The target is a NIPSNAP domain-containing protein from unclassified Euryarchaeota.

Target sequence: MLYIWTAELKEGKEKEYKAWSLKNMAEYKKRAPTGWKLVGAYGTTMALAKFDVAWIWQFRKWSDVDAFFDLEDKVLDKLMDEENKFLLPGTTRGVVIREMEDWLMPITRVRKK

Starting minibinder: SPLDDPGDPEGFRRYVNFIADAMEREGWPDHLVQRVRDAADAGDAEARRLAKKWFRRFPLDVDYPQ

Every structure and binding outcome here is a prediction from modelling, not a measurement.

## Candidate 1: position 58

We begin by changing the binder's phenylalanine 58 to methionine. This loop residue rests against the target's Tyr3, Trp36, Val65, Phe68 and Phe69.

Predicted binding is improved, and this becomes the parent, the design we edit next. Met58 keeps Tyr3, Trp36 and Phe68, while the binder shifts and its Trp28 reaches the target's Trp62 and Val96. A flexible hydrophobic side chain may permit a better overall fit.

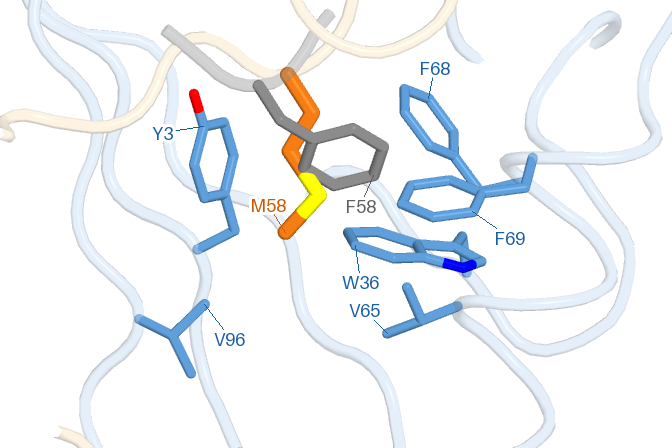
Phenylalanine 58 to methionine, old side chain gray and new orange, with target residues including Tyr3, Trp36 and Phe68 in blue. Only one of the repeated predictions is pictured each time, with dashes for its possible hydrogen bonds; the text goes by what most predictions agree on, which may be fewer bonds.

## Candidate 2: positions 22 and 57

Next come alanine 22 to glutamate and arginine 57 to glutamine. Ala22, in helix 1, has no stable target contact. Arg57, in helix 3, touches the target's Phe68, Leu76 and Met80, hydrogen-bonds to the backbone of Leu71 and Asp73, and forms a salt bridge with Asp77.

Predicted binding is essentially unchanged, so the parent stays. Glu22 makes no lasting contact. Gln57 retains Phe68 and Met80 and hydrogen-bonds to Asp77, perhaps covering part of arginine's role.

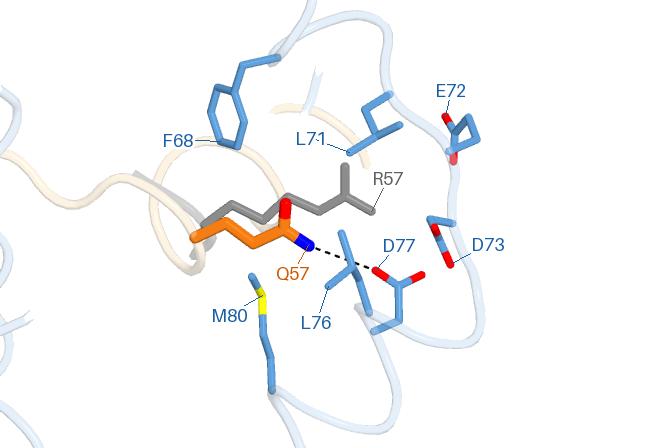
Arginine 57 to glutamine, near the target's Phe68, Asp77 and Met80.

## Candidate 3: position 61

We change aspartate 61 to glycine. This loop residue lies against the target's Arg93 and pairs backbone to backbone with Gly94.

The modelled interaction gets weaker. Gly61 holds neither contact, probably because losing the side chain also leaves the backbone too mobile.

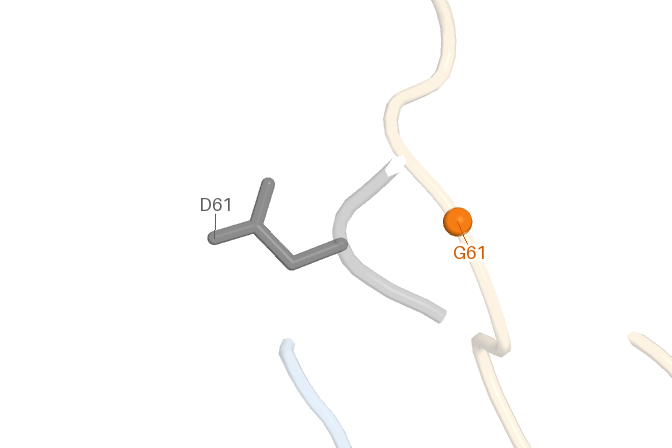
Aspartate 61 to glycine, with the old binder laid onto the new pose and no target residue close enough to draw.

## Candidate 4: positions 29 and 54

Here we pair proline 29 to phenylalanine with tryptophan 54 to alanine. Loop residue Pro29 touches the target's Trp62. Trp54, in helix 3, leans on the target's Phe69 and hydrogen-bonds to its backbone.

Predicted binding is sharply reduced, and the binder cannot be placed reliably. Losing tryptophan's bulk and hydrogen bond could be responsible, as could loosening the proline loop.

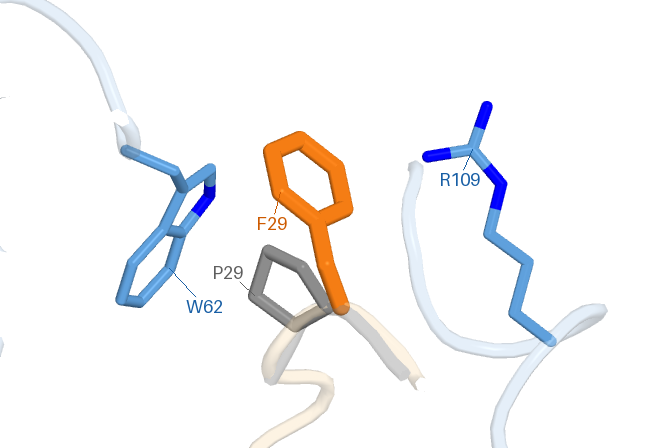
Proline 29 to phenylalanine, laid onto the parent's pose near the target's Trp62 and Arg109.

## Candidate 5: positions 28 and 31

Now take tryptophan 28 to phenylalanine and histidine 31 to arginine. Trp28 spans the target's Trp62 and Val96 from a loop, and His31, in helix 2, hydrogen-bonds to its Asp66.

Together they are expected to hurt. Arg31 forms a salt bridge with Asp66, but Phe28 keeps only Trp62. The smaller ring may cost more than the charge repays, though neither edit is tested alone.

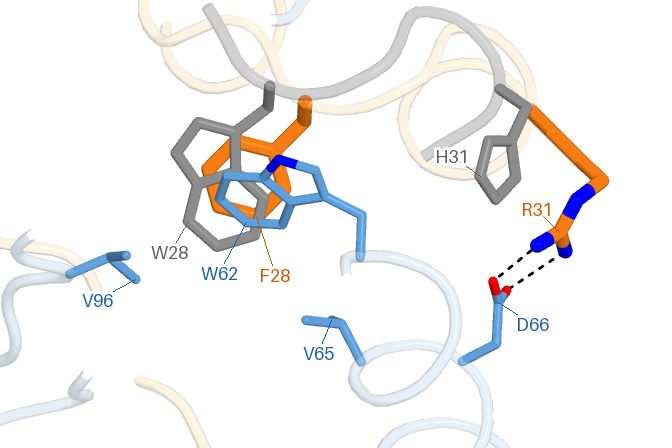
Tryptophan 28 to phenylalanine and histidine 31 to arginine, beside the target's Trp62, Asp66 and Val96.

## Candidate 6: positions 35 and 58

The edits are arginine 35 to alanine and methionine 58 to glutamate. From helix 2, Arg35 forms salt bridges with the target's Asp66 and Asp70 and touches Phe69. Met58 sits among the target's Tyr3, Trp36 and Phe68.

The modelled interaction gets much weaker, with no dependable pose. Either edit could explain it: one removes salt bridges, and the other puts charge among aromatic rings.

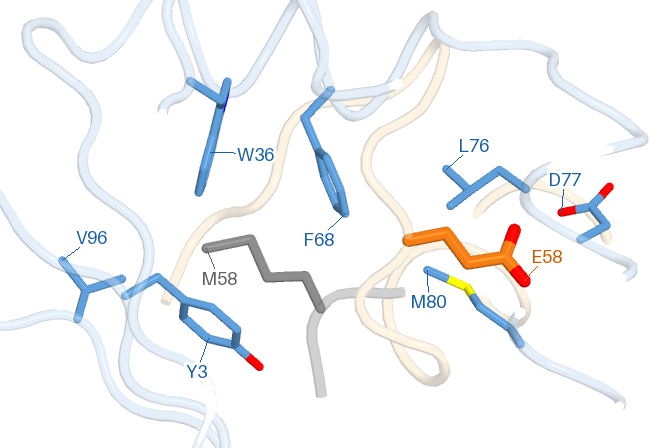
Methionine 58 to glutamate, laid onto the parent's pose near the target's Tyr3, Trp36 and Phe68.

## Candidate 7: position 22

We now try alanine 22 to glutamate alone, at a site without lasting target contact.

Predicted binding is greatly reduced. Glu22 also stays clear, but the binder shifts: its Trp28 trades the target's Val96 for Val65, and its Arg57 loses hydrogen bonds to the target's Leu71 and Asp73. The contacts don't explain why candidate 2 tolerates this edit.

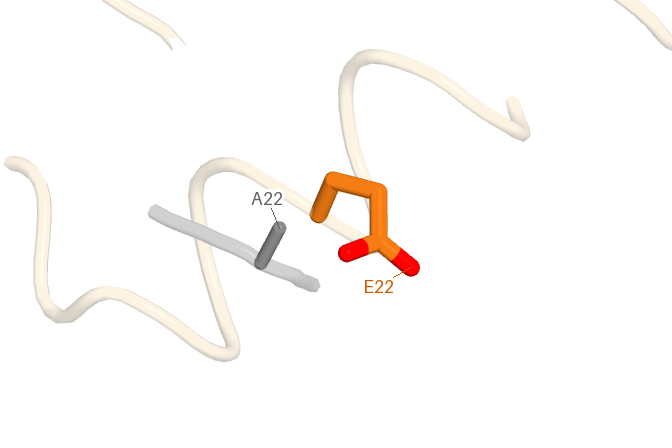
Alanine 22 to glutamate, with no target residue close enough to draw.

## Candidate 8: position 57

What about arginine 57 to leucine? Arg57 combines hydrophobic packing with polar bonds to the target's Leu71, Asp73 and Asp77.

This is expected to hurt badly. Leu57 still touches the target's Phe68 and Met80 but cannot make those bonds, suggesting that packing alone is insufficient here.

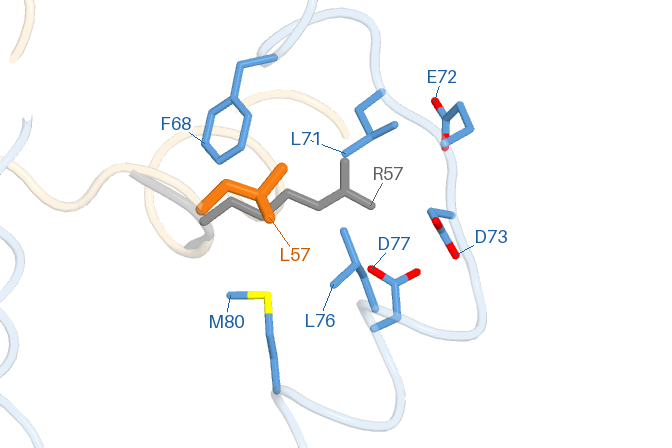
Arginine 57 to leucine, near the target's Phe68, Asp77 and Met80.

## Candidate 9: positions 25 and 37

We combine arginine 25 to methionine, in helix 1, with arginine 37 to glutamate, in helix 2. Neither arginine holds onto the target.

The modelled interaction is about the same, and we keep the parent. Met25 has no stable contact and Glu37 only grazes the target's Lys112, consistent with peripheral sites.

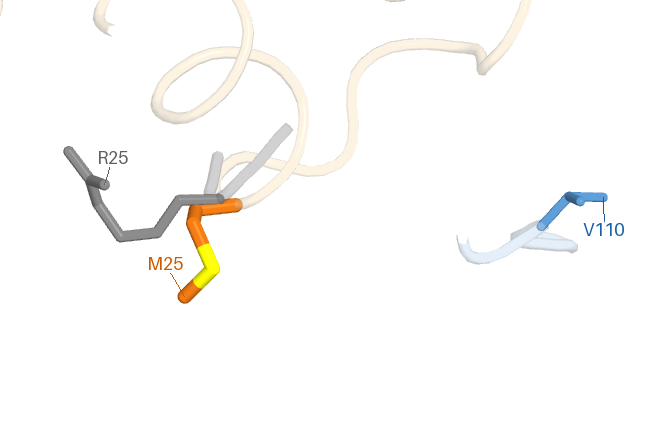
Arginine 25 to methionine, near the target's Val110.

## Candidate 10: positions 36 and 61

This candidate carries valine 36 to isoleucine and aspartate 61 to serine. Val36, in helix 2, touches the target's Phe69, and Asp61 meets its Arg93 and Gly94.

Predicted binding is reduced. Both replacements keep those contacts, and Ser61 adds a hydrogen bond to Gly94, but the binder's Arg57 loses the target's Asp73 and Leu76. Extra bulk or lost charge might contribute; we cannot separate them.

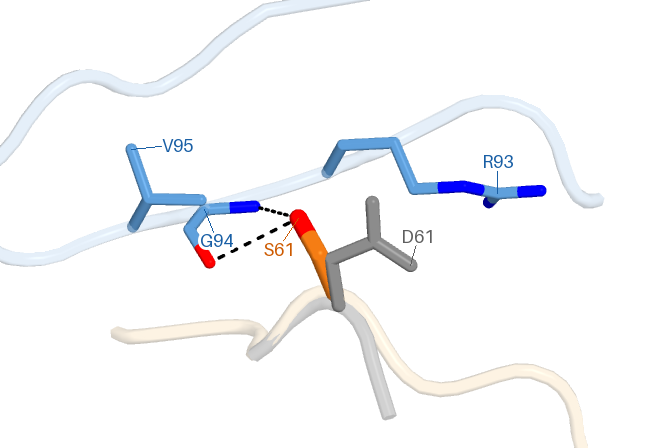
Aspartate 61 to serine, beside the target's Arg93, Gly94 and Val95.

## Candidate 11: position 47

Next is alanine 47 to serine, at a helix 3 site with no regular target contact.

The modelled interaction becomes far weaker, and no trustworthy pose emerges. Contacts offer no explanation, though serine favors helices less than alanine and might unsettle the fold.

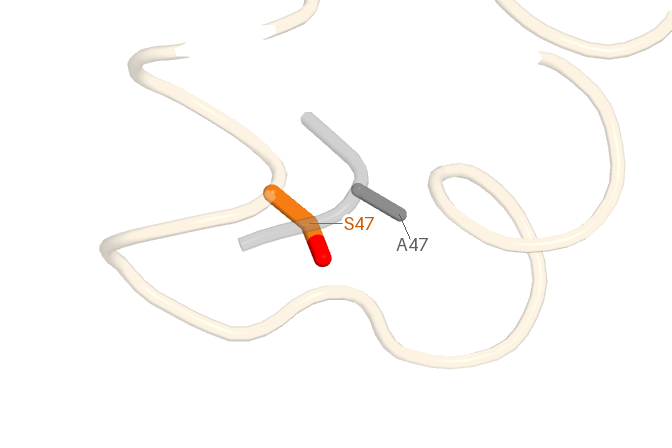
Alanine 47 to serine, with no target residue close enough to draw.

## Candidate 12: position 57

We isolate arginine 57 to glutamine, replacing the side chain that bonds to the target's Leu71, Asp73 and Asp77.

By itself, this is expected to hurt. Gln57 touches the target's Phe68 and Met80 and hydrogen-bonds to Asp77. In this parent, that apparently falls short of arginine's salt bridge and backbone bonds.

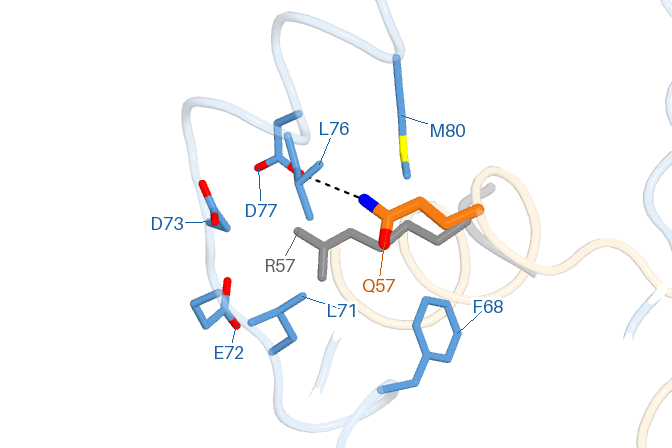
Arginine 57 to glutamine, with the target's Leu71, Asp73 and Asp77.

## Candidate 13: positions 24 and 57

Consider glutamate 24 to leucine with arginine 57 to lysine. Glu24, in helix 1, has no persistent contact, while Arg57 engages the target's stretch from Phe68 to Met80.

Predicted binding drops steeply. Leu24 brushes the target's Arg111. Lys57 keeps Met80 but turns toward Tyr3, Trp5 and a salt bridge with Glu83. Positive charge alone seems not to preserve arginine's network, though either edit may cause the loss.

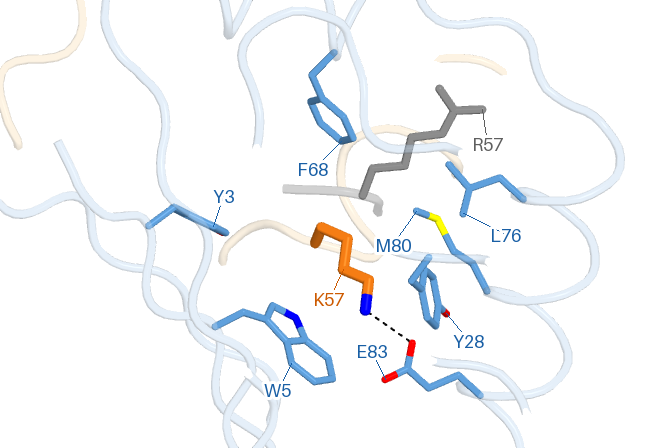
Arginine 57 to lysine, among the target's Tyr3, Trp5, Met80 and Glu83.

## Candidate 14: positions 58 and 60

Here are methionine 58 to glutamate and leucine 60 to alanine. Met58 occupies the target's aromatic patch, and its loop neighbor Leu60 skims the target's Tyr3 and Gly94.

The pair is expected to hurt severely, and the pose becomes uncertain. Both Glu58 candidates behave this way, which points toward the cost of burying a charge, although each carries another edit.

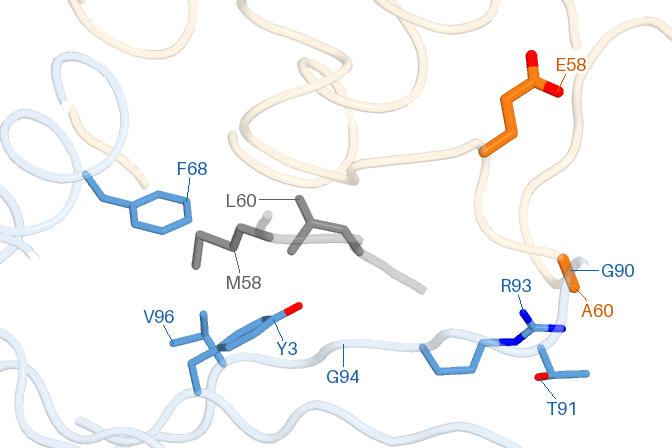
Methionine 58 to glutamate and leucine 60 to alanine, laid onto the parent's pose near the target's Tyr3, Phe68 and Gly94.

## Candidate 15: position 24

We change glutamate 24 to proline, where helix 1 has no steady hold on the target.

The modelled interaction weakens. Pro24 makes no stable contact either, while the binder's Trp28 trades the target's Val96 for Val65 and its Val36 leaves the target's Phe69. Proline may distort the helix and the following loop.

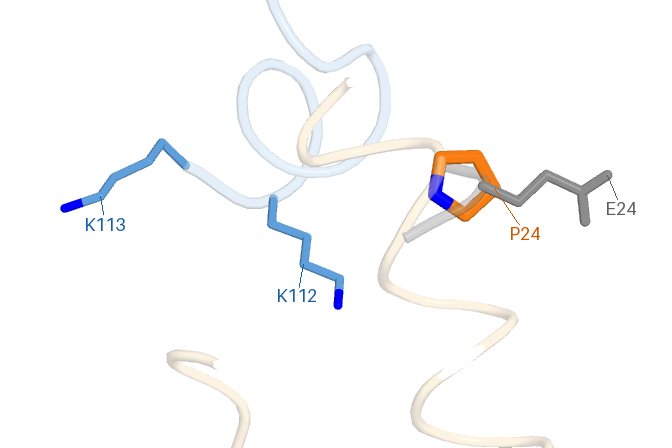
Glutamate 24 to proline, near the target's Lys112 and Lys113.

## Candidate 16: positions 50 and 57

Now leucine 50 to glutamine joins arginine 57 to glutamine, both in helix 3. Leu50 lightly touches the target's Glu72, and Arg57 bonds to its Leu71, Asp73 and Asp77.

Predicted binding is improved, giving us a new parent. Gln50 has no lasting contact, and Gln57 again meets the target's Phe68, Met80 and Asp77. The binder shifts, and its Asp61 gains a hydrogen bond to the target's Gly94. Comparison with candidate 12 suggests that Gln50 helps when Gln57 is present, perhaps by allowing this repositioning.

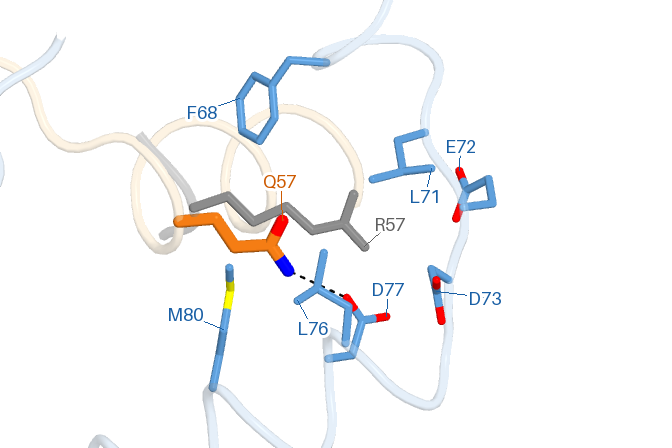
Arginine 57 to glutamine, beside the target's Phe68, Asp77 and Met80.

## Candidate 17: positions 25 and 26

We try arginine 25 to alanine with glutamate 26 to asparagine. Neither helix 1 residue has a stable target contact.

The modelled interaction gets stronger, and both edits pass into the parent. Ala25 just grazes the target's Arg109, and Asn26 stays clear. Removing arginine near a positive target segment might help, but candidate 9 also removes it without benefit, so the cause is unresolved.

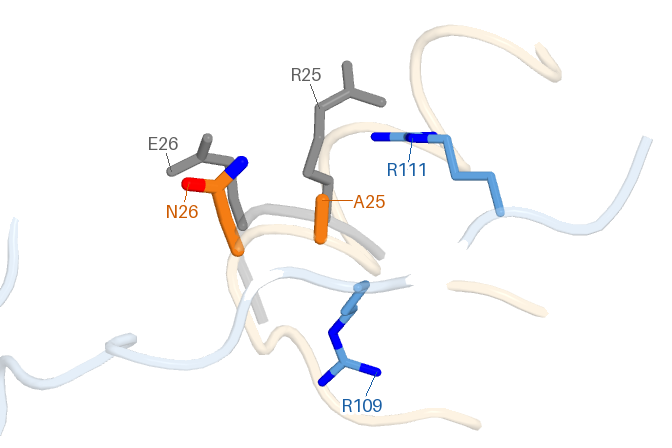
Arginine 25 to alanine and glutamate 26 to asparagine, near the target's Arg109 and Arg111.

## Candidate 18: positions 24 and 34

The edits are glutamate 24 to arginine, in helix 1, and glutamine 34 to arginine, in helix 2. Neither site engages the target steadily.

Predicted binding is reduced. The arginines find no partners, and the binder's His31 loses its packing against the target's Asp66. Repulsion from the target's Arg109 is possible, but the contacts don't establish it.

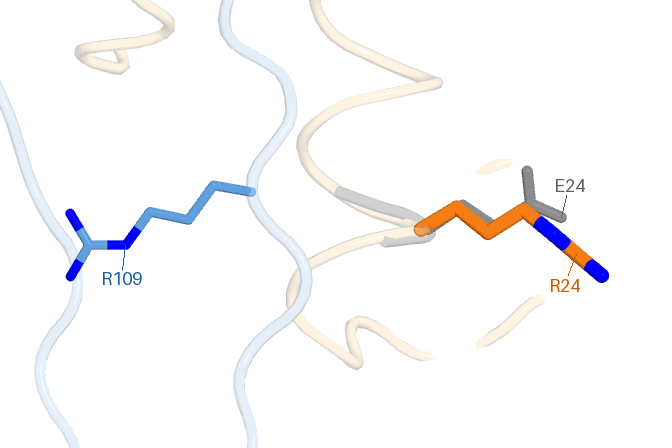
Glutamate 24 to arginine, near the target's Arg109.

## Candidate 19: positions 22 and 58

We combine alanine 22 to glutamate with methionine 58 to phenylalanine. Ala22 lacks stable contacts, while Met58 touches the target's Tyr3, Trp36 and Phe68.

The modelled interaction is far weaker. Glu22 stays clear, and Phe58 keeps methionine's partners and adds Val96. However, the binder's Trp28 loses the target's Val65, and its Val36 loses the target's Phe69. Candidates 1 and 7 suggest that both edits could contribute.

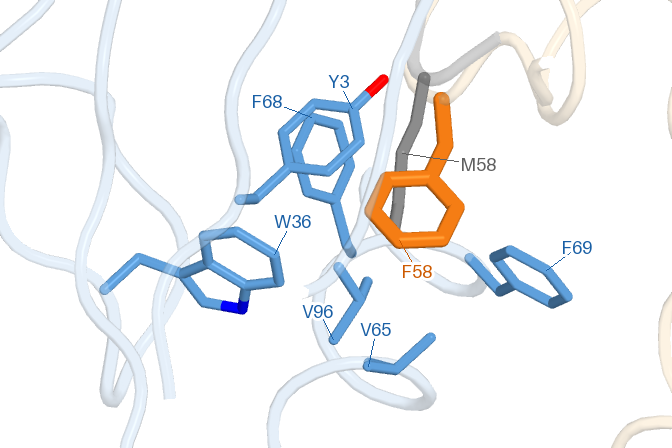
Methionine 58 to phenylalanine, among the target's Tyr3, Trp36, Phe68 and Val96.

## What the target wants

Candidate 17 is the best design, with predicted binding far above the start and a confidently modelled interface. Its edits leave the binder with Ala25, Asn26, Gln50, Gln57 and Met58.

Final sequence: SPLDDPGDPEGFRRYVNFIADAMEANGWPDHLVQRVRDAADAGDAEARRQAKKWFRQMPLDVDYPQ

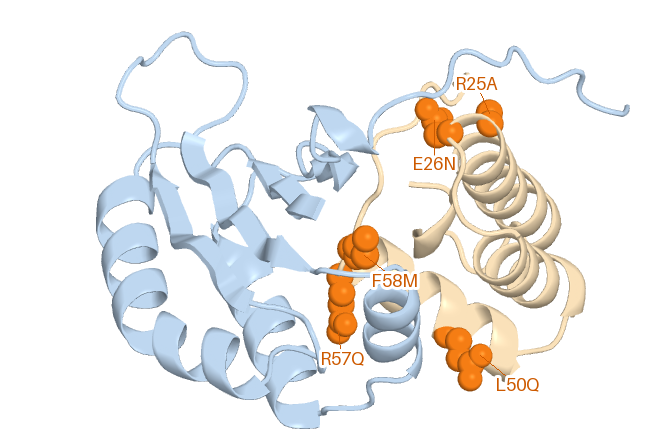
The final complex, target pale blue and binder pale orange, with side chains that differ from the start as orange spheres.

The predictions favor a hydrophobic center: flexible Met58 against the target's Tyr3, Trp36 and Phe68, a large ring at binder position 28 against the target's Trp62, Val65 and Val96, and the binder's Leu32, Val36 and Trp54 around the target's Phe69.

Around that center, the favored design answers the target's acids. Binder His31 and Arg35 meet target Asp66, with Arg35 also reaching Asp70. Binder Arg49 and Lys53 meet target Glu72, and binder Arg56 meets target Asp81. Position 57 suits a side chain that both packs and bonds to the target's Asp77: arginine, or glutamine when paired with Gln50. The binder's Pro59 and Asp61 hold the target's strands through backbone hydrogen bonds to Tyr3 and Gly94.

The predictions argue against leucine at binder position 57, glycine at 61 and, less certainly, charge at 58. Even away from the interface, they disfavor proline at 24, serine at 47 and, in most settings tried, glutamate at 22.